Engineer: The target is a YlxR family protein from an unclassified Streptomyces.

Target sequence: MSGRTQARARPERTCVGCRERAAKNELLRIVQKGDACVPDLRGTLPGRGAYVHPVPVCLDLAVRRRALVRALRARTQLDTQALTQMVTGDTT

Starting nanobody, numbered sequentially along the chain: QVQLQESGGGLVQPGGSLRLSCAASGSIEEVINYGWYRQTPGNQRELVATINVFGYTKYADSLKGRFTISRENAENTVYLQMNSLKPEDTAIYYCKYLILGESGGIYDYWGQGTQVTVSS

Folding the sequences together gives this model.
């Protein structure tokens, strides 16, 4: 009873970095485009999505543990530079 | 294409405050990160602060909480509030926007710079 103040349950997803559940709108959706991971800010890009907290610690965990490759079911290594740039502004 | 212009720089006494603004003109594009950088003569441009579209902020350690980055979603405007200014903060301050292109590529655009001078 007390947990249903909204007419519909808020959609939740699991952050592939820290593995904790969060509201979908708190997470960055990531899709595969070719050999790259691209951010999907509007949630409109086709294909399988993976979700991560838009903070460095969760992105780093997702990359180091290869969680993005697994969640996206990619057959190759993925370029994650765009995600790093989005989250941190680093252009290394 | 995006053109950026900083404003709000100038001459200020130590301990004073300034608020920098950066406004974009041109076509609407998907900005994914905003930043402020500064440069003194003979040195490389250094990070001051960044903010992403989810609100995560990053600051250079040397600022000790004196500066605050913020943004205005409706106008693609980013701000830098600078408090407790010191002579070593004297520099040209630049804004930088990171844009996500339609093909998934990321472009960076830099402003022209605004001079901040903190007199001793």

Everything here, structures and outcomes alike, is computed; no assay stands behind it.

In the first trial, Y56W and L98P come together. Tyr56, in the binder's CDR2, packs against the target's Val55 and Pro56, and Leu98, in CDR3, packs against the target's Gln85 and Gly89. Does the pair raise, lower or preserve binding?

Analyst: It is predicted to lower it. Trp56 keeps both of Tyr56's contacts, but Pro98 only grazes Gln85. Lys58 and Lys96 also lose their polar contacts with the target's Asp90 and Gly89. Proline's smaller side chain may fill the Leu98 site poorly, though the trial can't separate the two replacements. The starting design remains the reference.

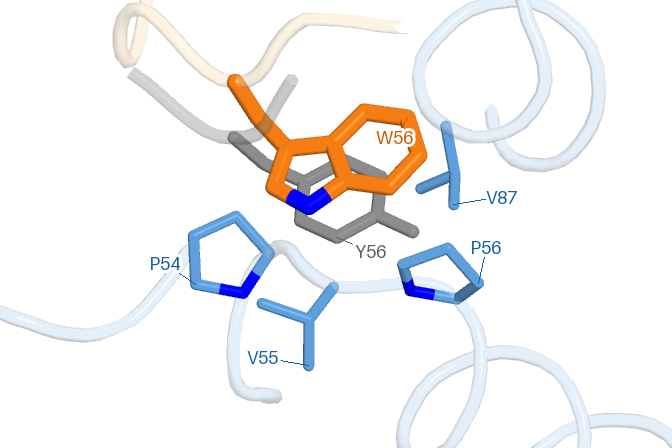
Close-up of Y56W near the target's Pro54, Val55, Pro56 and Val87, with the old side chain gray, the new one orange and the target blue. In every panel, a dashed line is a polar contact in that particular model; the text follows the consensus of the predictions, so the two can differ.

Engineer: Next, E30M with K96S. In CDR1, Glu30 packs on the target's Leu41 and forms a salt bridge with Arg42. In CDR3, Lys96 hydrogen-bonds to the backbone of Gly89. Does this variant at least equal the reference?

Analyst: No, it is predicted to fall far short. The model no longer places the binder reliably, so there are no new contacts to read. Methionine can't pair with Arg42's charge, and serine is much shorter than lysine; either loss could contribute. The reference is unchanged.

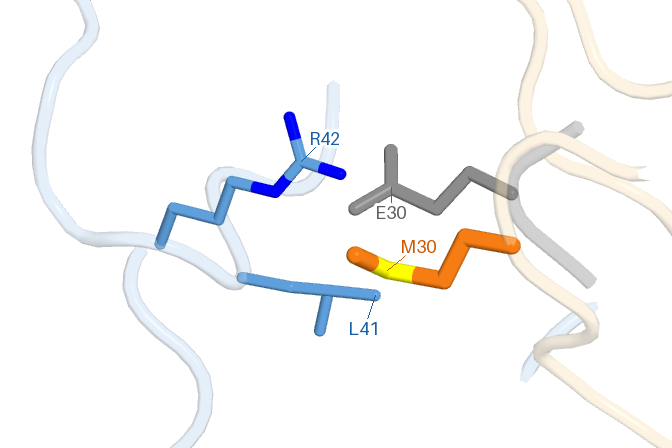
Close-up of E30M near the target's Leu41 and Arg42.

Engineer: Now K58H and G104W. Lys58, in CDR2, forms a salt bridge with the target's Asp90, while Gly104, in CDR3, makes only slight contact with Val38. Would that be an upgrade?

Analyst: More of a wash, by prediction. His58 has no lasting contact with the target, while Trp104 packs on the target's Lys33 and Leu45. The large aromatic surface may make up for the lost charge pair, but the two effects aren't isolated. The reference stays.

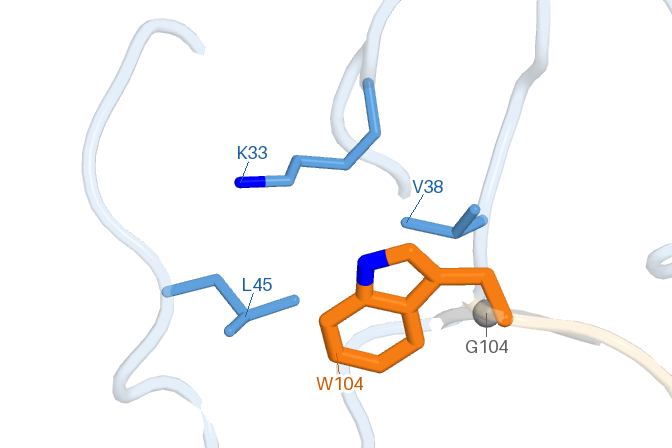
Close-up of G104W near the target's Lys33, Val38 and Leu45.

Engineer: G104V returns to that glycine, this time with I106H. Ile106, also in CDR3, packs on the target's Ala82 and Gln85. Is binding raised, lowered or preserved?

Analyst: Lowered, and by a wide margin in the predictions. Val104 merely brushes Lys33, and His106 keeps Ala82 but loses Gln85. Histidine is more polar than isoleucine, which may suit this largely apolar contact less well. The pair isn't carried forward.

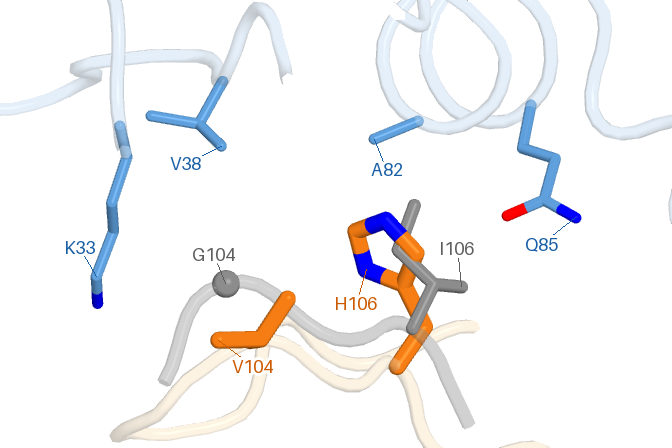
Close-up of I106H and G104V near the target's Lys33, Val38, Ala82 and Gln85.

Engineer: The next trial combines Y56E and L98H. In the reference, Tyr56 still lies against Val55 and Pro56, and Leu98 against Gln85 and Gly89. Does the variant clear the bar?

Analyst: It doesn't; predicted binding is far weaker. The binder's placement becomes uncertain, leaving no dependable contacts at either position. Glutamate puts a charge where an aromatic ring met apolar residues, a plausible part of the problem, but His98 changes too. The reference holds.

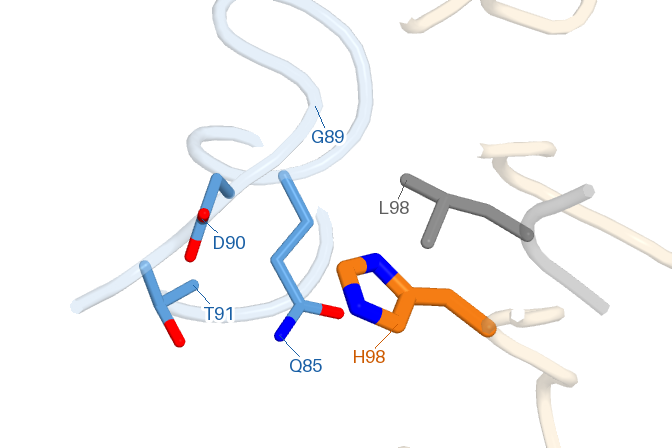
Close-up of L98H near the target's Gln85, Gly89, Asp90 and Thr91.

Engineer: Suppose F54I and I106Y go in. Phe54, in CDR2, packs against the target's Leu27, Leu28, Leu41, Pro54 and Met86. Ile106 covers Ala82 and Gln85. An upgrade?

Analyst: A marked downgrade, by prediction. Again the complex has no trustworthy arrangement. Isoleucine is smaller than phenylalanine and lacks its ring, so it may not fill that broad apolar site, but I106Y could share the blame. We keep the reference.

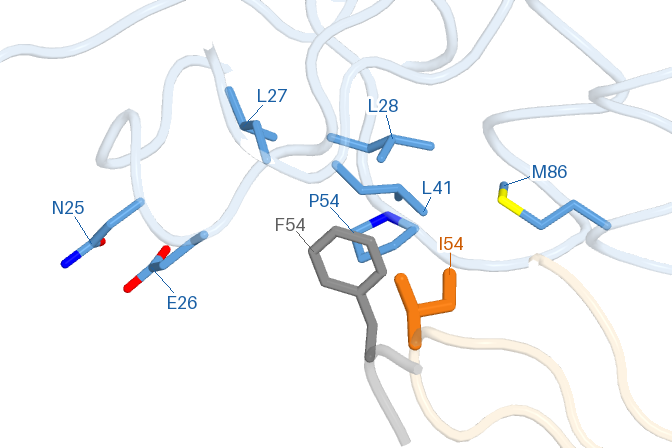
Close-up of F54I near the target's Asn25, Glu26, Leu27, Leu28, Leu41, Pro54 and Met86.

Engineer: V53L is a single replacement. Val53, in CDR2, packs on the target's Leu41. What happens to binding?

Analyst: The prediction has it lowered. Leu53 keeps Leu41 and adds Met86, yet the neighboring Phe54 loses its packing on Leu27 and Leu41. Leucine's extra bulk may disturb Phe54, so the added contact brings no net benefit. The reference remains in place.

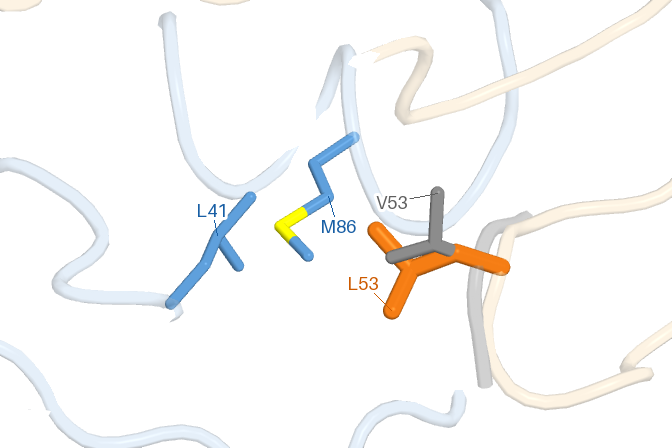
Close-up of V53L near the target's Leu41 and Met86.

Engineer: K58S and I106L are next. Lys58 has its salt bridge with Asp90, and Ile106 its packing on Ala82 and Gln85. Is this at least as good as the reference?

Analyst: It falls short in the predictions. Ser58 has no lasting target contact, whereas Leu106 retains both of isoleucine's. That makes the lost charge pair a reasonable suspect, though not a proven one. Asn52 also loses its hydrogen bond to the backbone of Val87. The reference is kept.

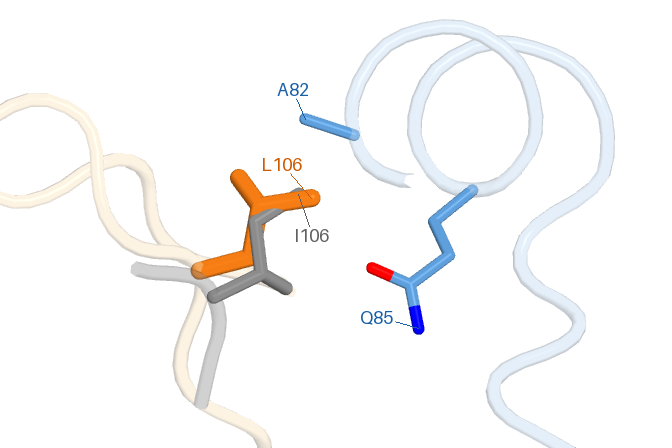
Close-up of I106L near the target's Ala82 and Gln85.

Engineer: L98Y tests the Leu98 position alone. The leucine packs on Gln85 and Gly89. Would tyrosine be an upgrade?

Analyst: No, a large downgrade is predicted, even though Tyr98 keeps both contacts, adds packing on Asp90 and hydrogen-bonds to the backbone of Gly89. Elsewhere, Thr50 and Asn52 in CDR2 lose hydrogen bonds to the target's backbone. The bulkier side chain may gain locally at the expense of the wider interface. The reference stands.

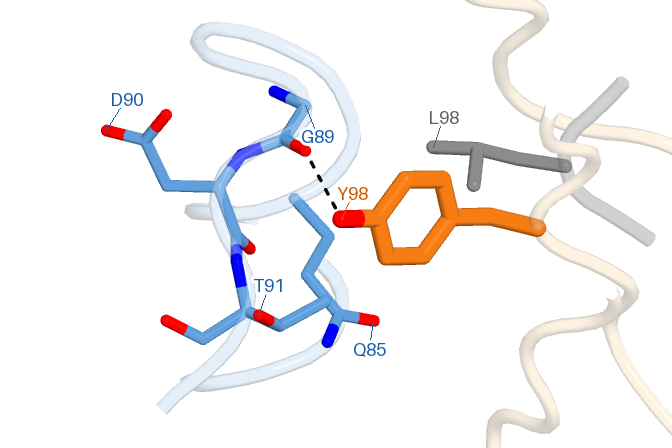
Close-up of L98Y near the target's Gln85, Gly89, Asp90 and Thr91.

Engineer: V53Y and Y56S change two CDR2 positions. Val53 touches Leu41; Tyr56 touches Val55 and Pro56. Raise, lower or preserve?

Analyst: Lower, and heavily, according to the prediction. Tyr53 reaches Leu41 and Met86, but Ser56 holds no steady contact. Serine lacks the ring that covered Val55 and Pro56, and tyrosine adds bulk at 53; the trial can't apportion the loss. Neither replacement is retained.

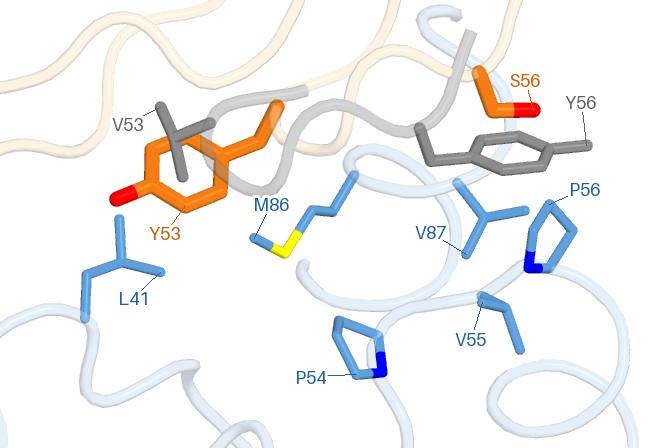
Close-up of V53Y and Y56S near the target's Leu41, Pro54, Val55, Pro56, Met86 and Val87.

Engineer: D108E changes a CDR3 residue with no steady target contact. Does it match the reference?

Analyst: It surpasses it in the predictions. Glu108 makes only marginal contact with the target's Thr91. Glutamate keeps the negative charge on a longer side chain, which may help it reach the target, but so slight a contact doesn't fully explain the gain. D108E is carried forward into a new reference.

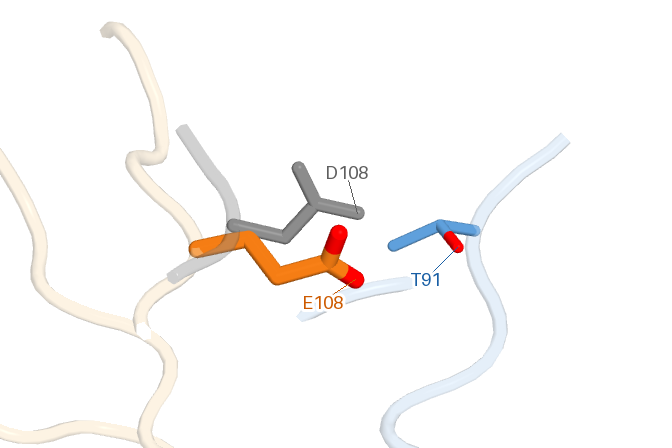
Close-up of D108E near the target's Thr91.

Engineer: With Glu108 in place, V53L is tried again. Val53 still packs on Leu41. Is it an upgrade in this background?

Analyst: No, the prediction is again a downgrade. Leu53 adds Met86 as before, while Phe54 loses Leu27 and Leu41, and Ile32 loses Leu41. The repeat fits the idea that extra bulk at 53 disturbs neighboring apolar packing. The reference keeps valine.

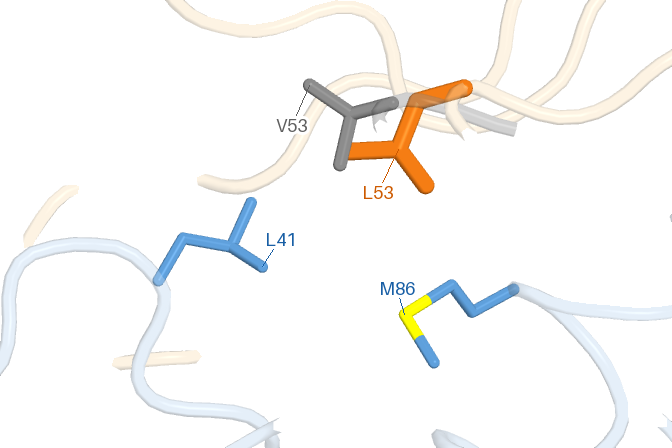
Close-up of V53L near the target's Leu41 and Met86, in the design carrying Glu108.

Engineer: E30Y and G104V come next. Glu30 packs on Leu41 and Arg42 and has a salt bridge with Arg42; Gly104 lightly touches Lys33 and Val38. How does binding respond?

Analyst: It is predicted to drop sharply. Tyr30 keeps the packing but not the salt bridge, since its side chain carries no negative charge to pair with arginine. Val104 packs on Lys33 and Val38. Thr50 and Asn52 each lose a backbone-directed hydrogen bond, and the cause remains shared. The pair is dropped.

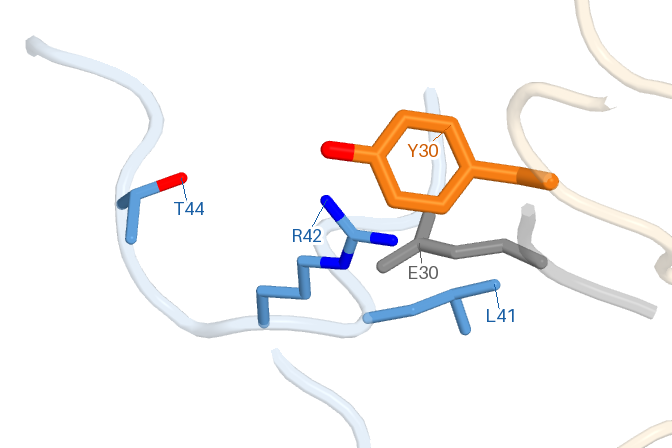
Close-up of E30Y near the target's Leu41, Arg42 and Thr44.

Engineer: Now K58R and I106V. Lys58 pairs with Asp90, and Ile106 packs on Ala82 and Gln85. Does this variant clear the bar?

Analyst: Yes, and it is predicted to beat the reference. Arg58 keeps the salt bridge, packs on the target's Thr88 and hydrogen-bonds to its backbone. Val106 retains both of isoleucine's contacts. Arginine's larger, still positive side chain may be what helps, but this trial alone can't say. Both replacements join the reference.

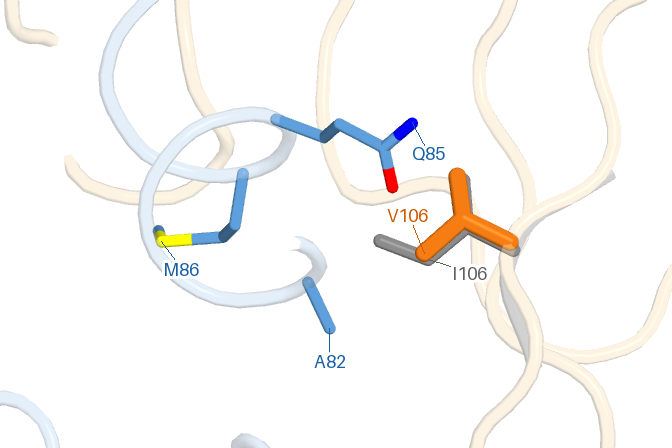
Close-up of I106V near the target's Ala82, Gln85 and Met86.

Engineer: On that reference, V53L is paired with G104L. Val53 touches Leu41, and Gly104 lightly touches Lys33, Val38 and Ala82. Upgrade or downgrade?

Analyst: Neither; the prediction is roughly level. Leu53 packs on Leu41 and Met86, and Leu104 on Val38 and Leu45. The apolar contact from Leu104 may offset the cost seen with V53L alone. With no gain, the reference is left as it is.

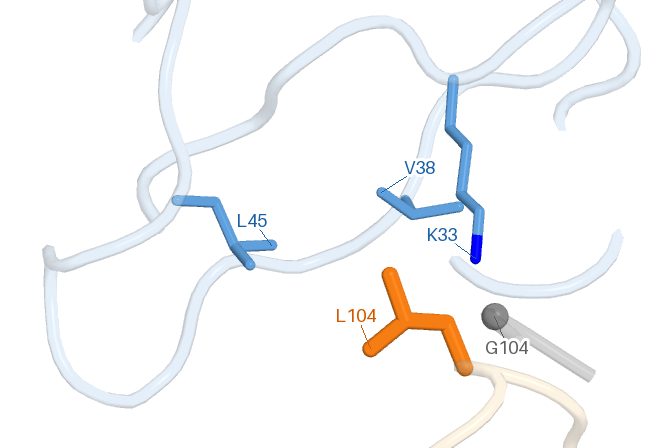
Close-up of G104L near the target's Lys33, Val38 and Leu45.

Engineer: E30D and E108D shorten two acidic side chains. Glu30 packs on Leu41 and pairs with Arg42; Glu108 now packs on and hydrogen-bonds to Thr91. What is the effect?

Analyst: Binding is predicted to be lower. Asp30 preserves its packing and salt bridge, but Asp108 keeps only the packing on Thr91. The shorter acid may reach Thr91 less well, in line with the earlier gain from D108E. Still, E30D isn't cleared of blame. Both glutamates stay in the reference.

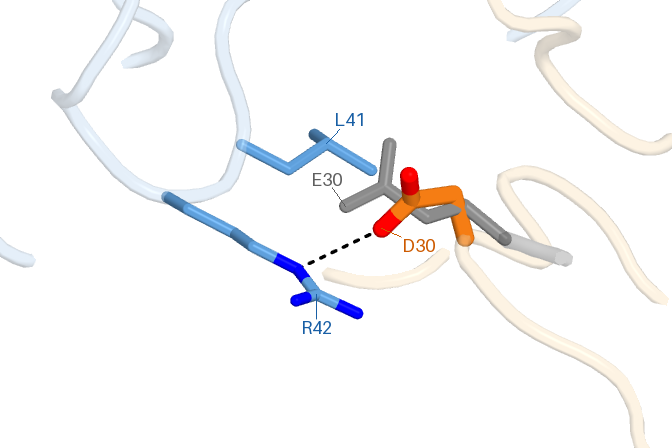
Close-up of E30D near the target's Leu41 and Arg42.

Engineer: R58Y and V106Y place two tyrosines. Arg58 contacts Thr88 and Asp90, and Val106 packs on Ala82 and Gln85. Is the variant at least equal to the reference?

Analyst: Far from it, in the predictions. Tyr106 gains packing and a hydrogen bond with the target's Gln81, but Tyr58 has no steady contact. Losing the positive charge opposite Asp90 is a likely contributor, with the bulk at 106 another possibility. The reference is retained.

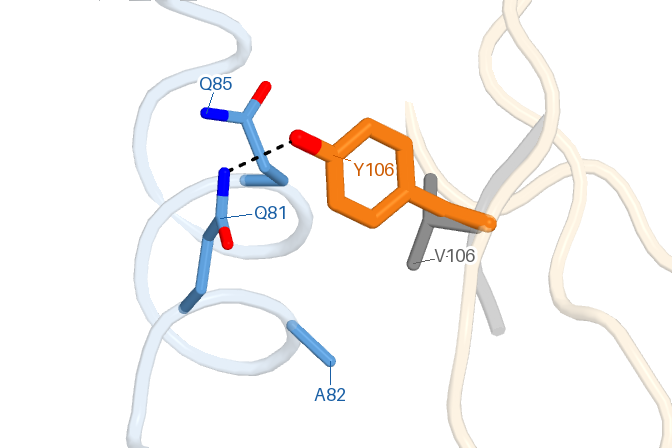
Close-up of V106Y near the target's Gln81, Ala82 and Gln85.

Engineer: I32V and V53A trim two apolar side chains. Ile32, in CDR1, packs on Met86, and Val53 packs on Leu41. Would that be an upgrade?

Analyst: Yes, a predicted upgrade. Val32 touches Leu41 as well as Met86, and Ala53 still packs on Leu41. Smaller side chains may fit better together here, which agrees with the poor results for V53L alone, but the credit can't be divided. Both replacements enter the reference.

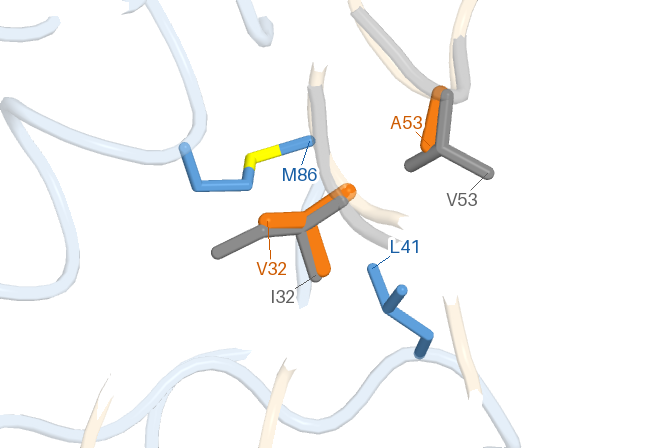
Close-up of I32V and V53A near the target's Leu41 and Met86.

Engineer: V106I restores the original isoleucine on its own. Val106 packs on Ala82 and Gln85. Raise, lower or preserve?

Analyst: Preserve, or close to it, by prediction. Ile106 makes the same two contacts, as expected of two similar apolar side chains. It also suggests that K58R brought most of the earlier gain shared with I106V. Valine stays in the reference.

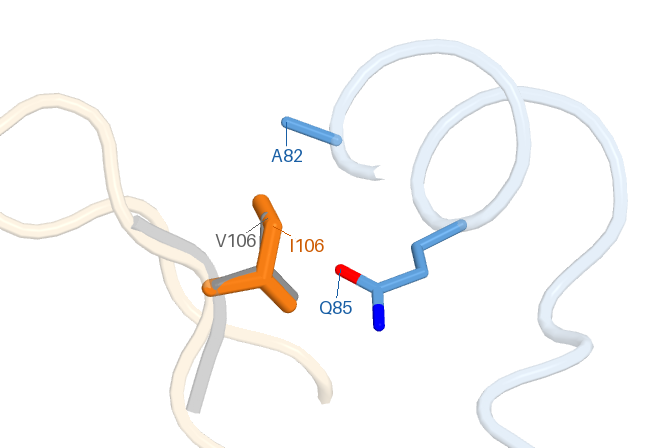
Close-up of V106I near the target's Ala82 and Gln85.

Engineer: That is the last trial. Which design finishes best?

Analyst: The reference carrying I32V, V53A, K58R, I106V and D108E, predicted to bind far better than the starting design.

Final binder sequence: QVQLQESGGGLVQPGGSLRLSCAASGSIEEVVNYGWYRQTPGNQRELVATINAFGYTRYADSLKGRFTISRENAENTVYLQMNSLKPEDTAIYYCKYLILGESGGVYEYWGQGTQVTVSS

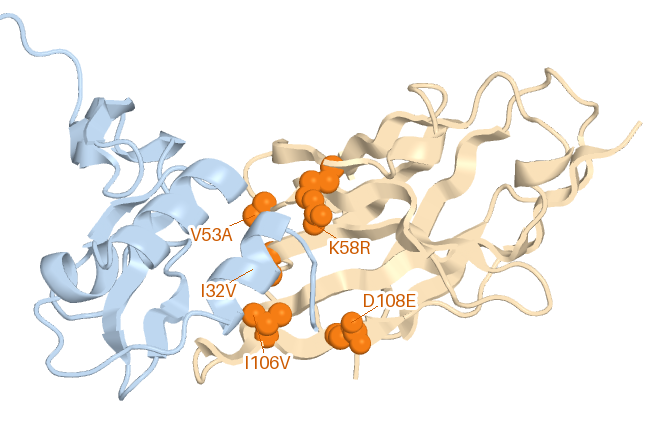
The whole final complex, with the target pale blue, the binder pale orange and the side chains that differ from the start shown as orange spheres.

Engineer: What does this target want from a binder?

Analyst: The predictions favor an apolar center with charged and polar contacts around it. Phe54 is the broadest apolar contact, reaching Leu27, Leu28, Leu41, Pro54 and Met86. Keeping it looks sensible, although its only replacement came with another. Beside it, small apolar residues are favored at 32 and 53. Leucine at 53 does worse alone and only breaks even alongside G104L.

At 58, a positive charge facing Asp90 is favored, arginine over lysine. Serine and tyrosine appear in losing pairs, though histidine breaks even beside G104W. At 108, glutamate is favored over aspartate, with Thr91 in reach. Glu30, near Arg42, is best left alone: every pair that changes it does worse, even the one that keeps its charge.

Leu98 is worth keeping, since tyrosine alone is costly despite its extra contacts. At 106, valine and isoleucine look interchangeable, while histidine, tyrosine and leucine appear only in losing pairs. Tyr56 and Lys96 also merit caution, as no pair that changes either one succeeds. Position 104 tolerates tryptophan or leucine in some pairs, without a predicted gain.

The broader lesson is to judge a replacement by the whole interface. L98Y and V53L both add contacts where they sit, yet both are predicted to weaken binding.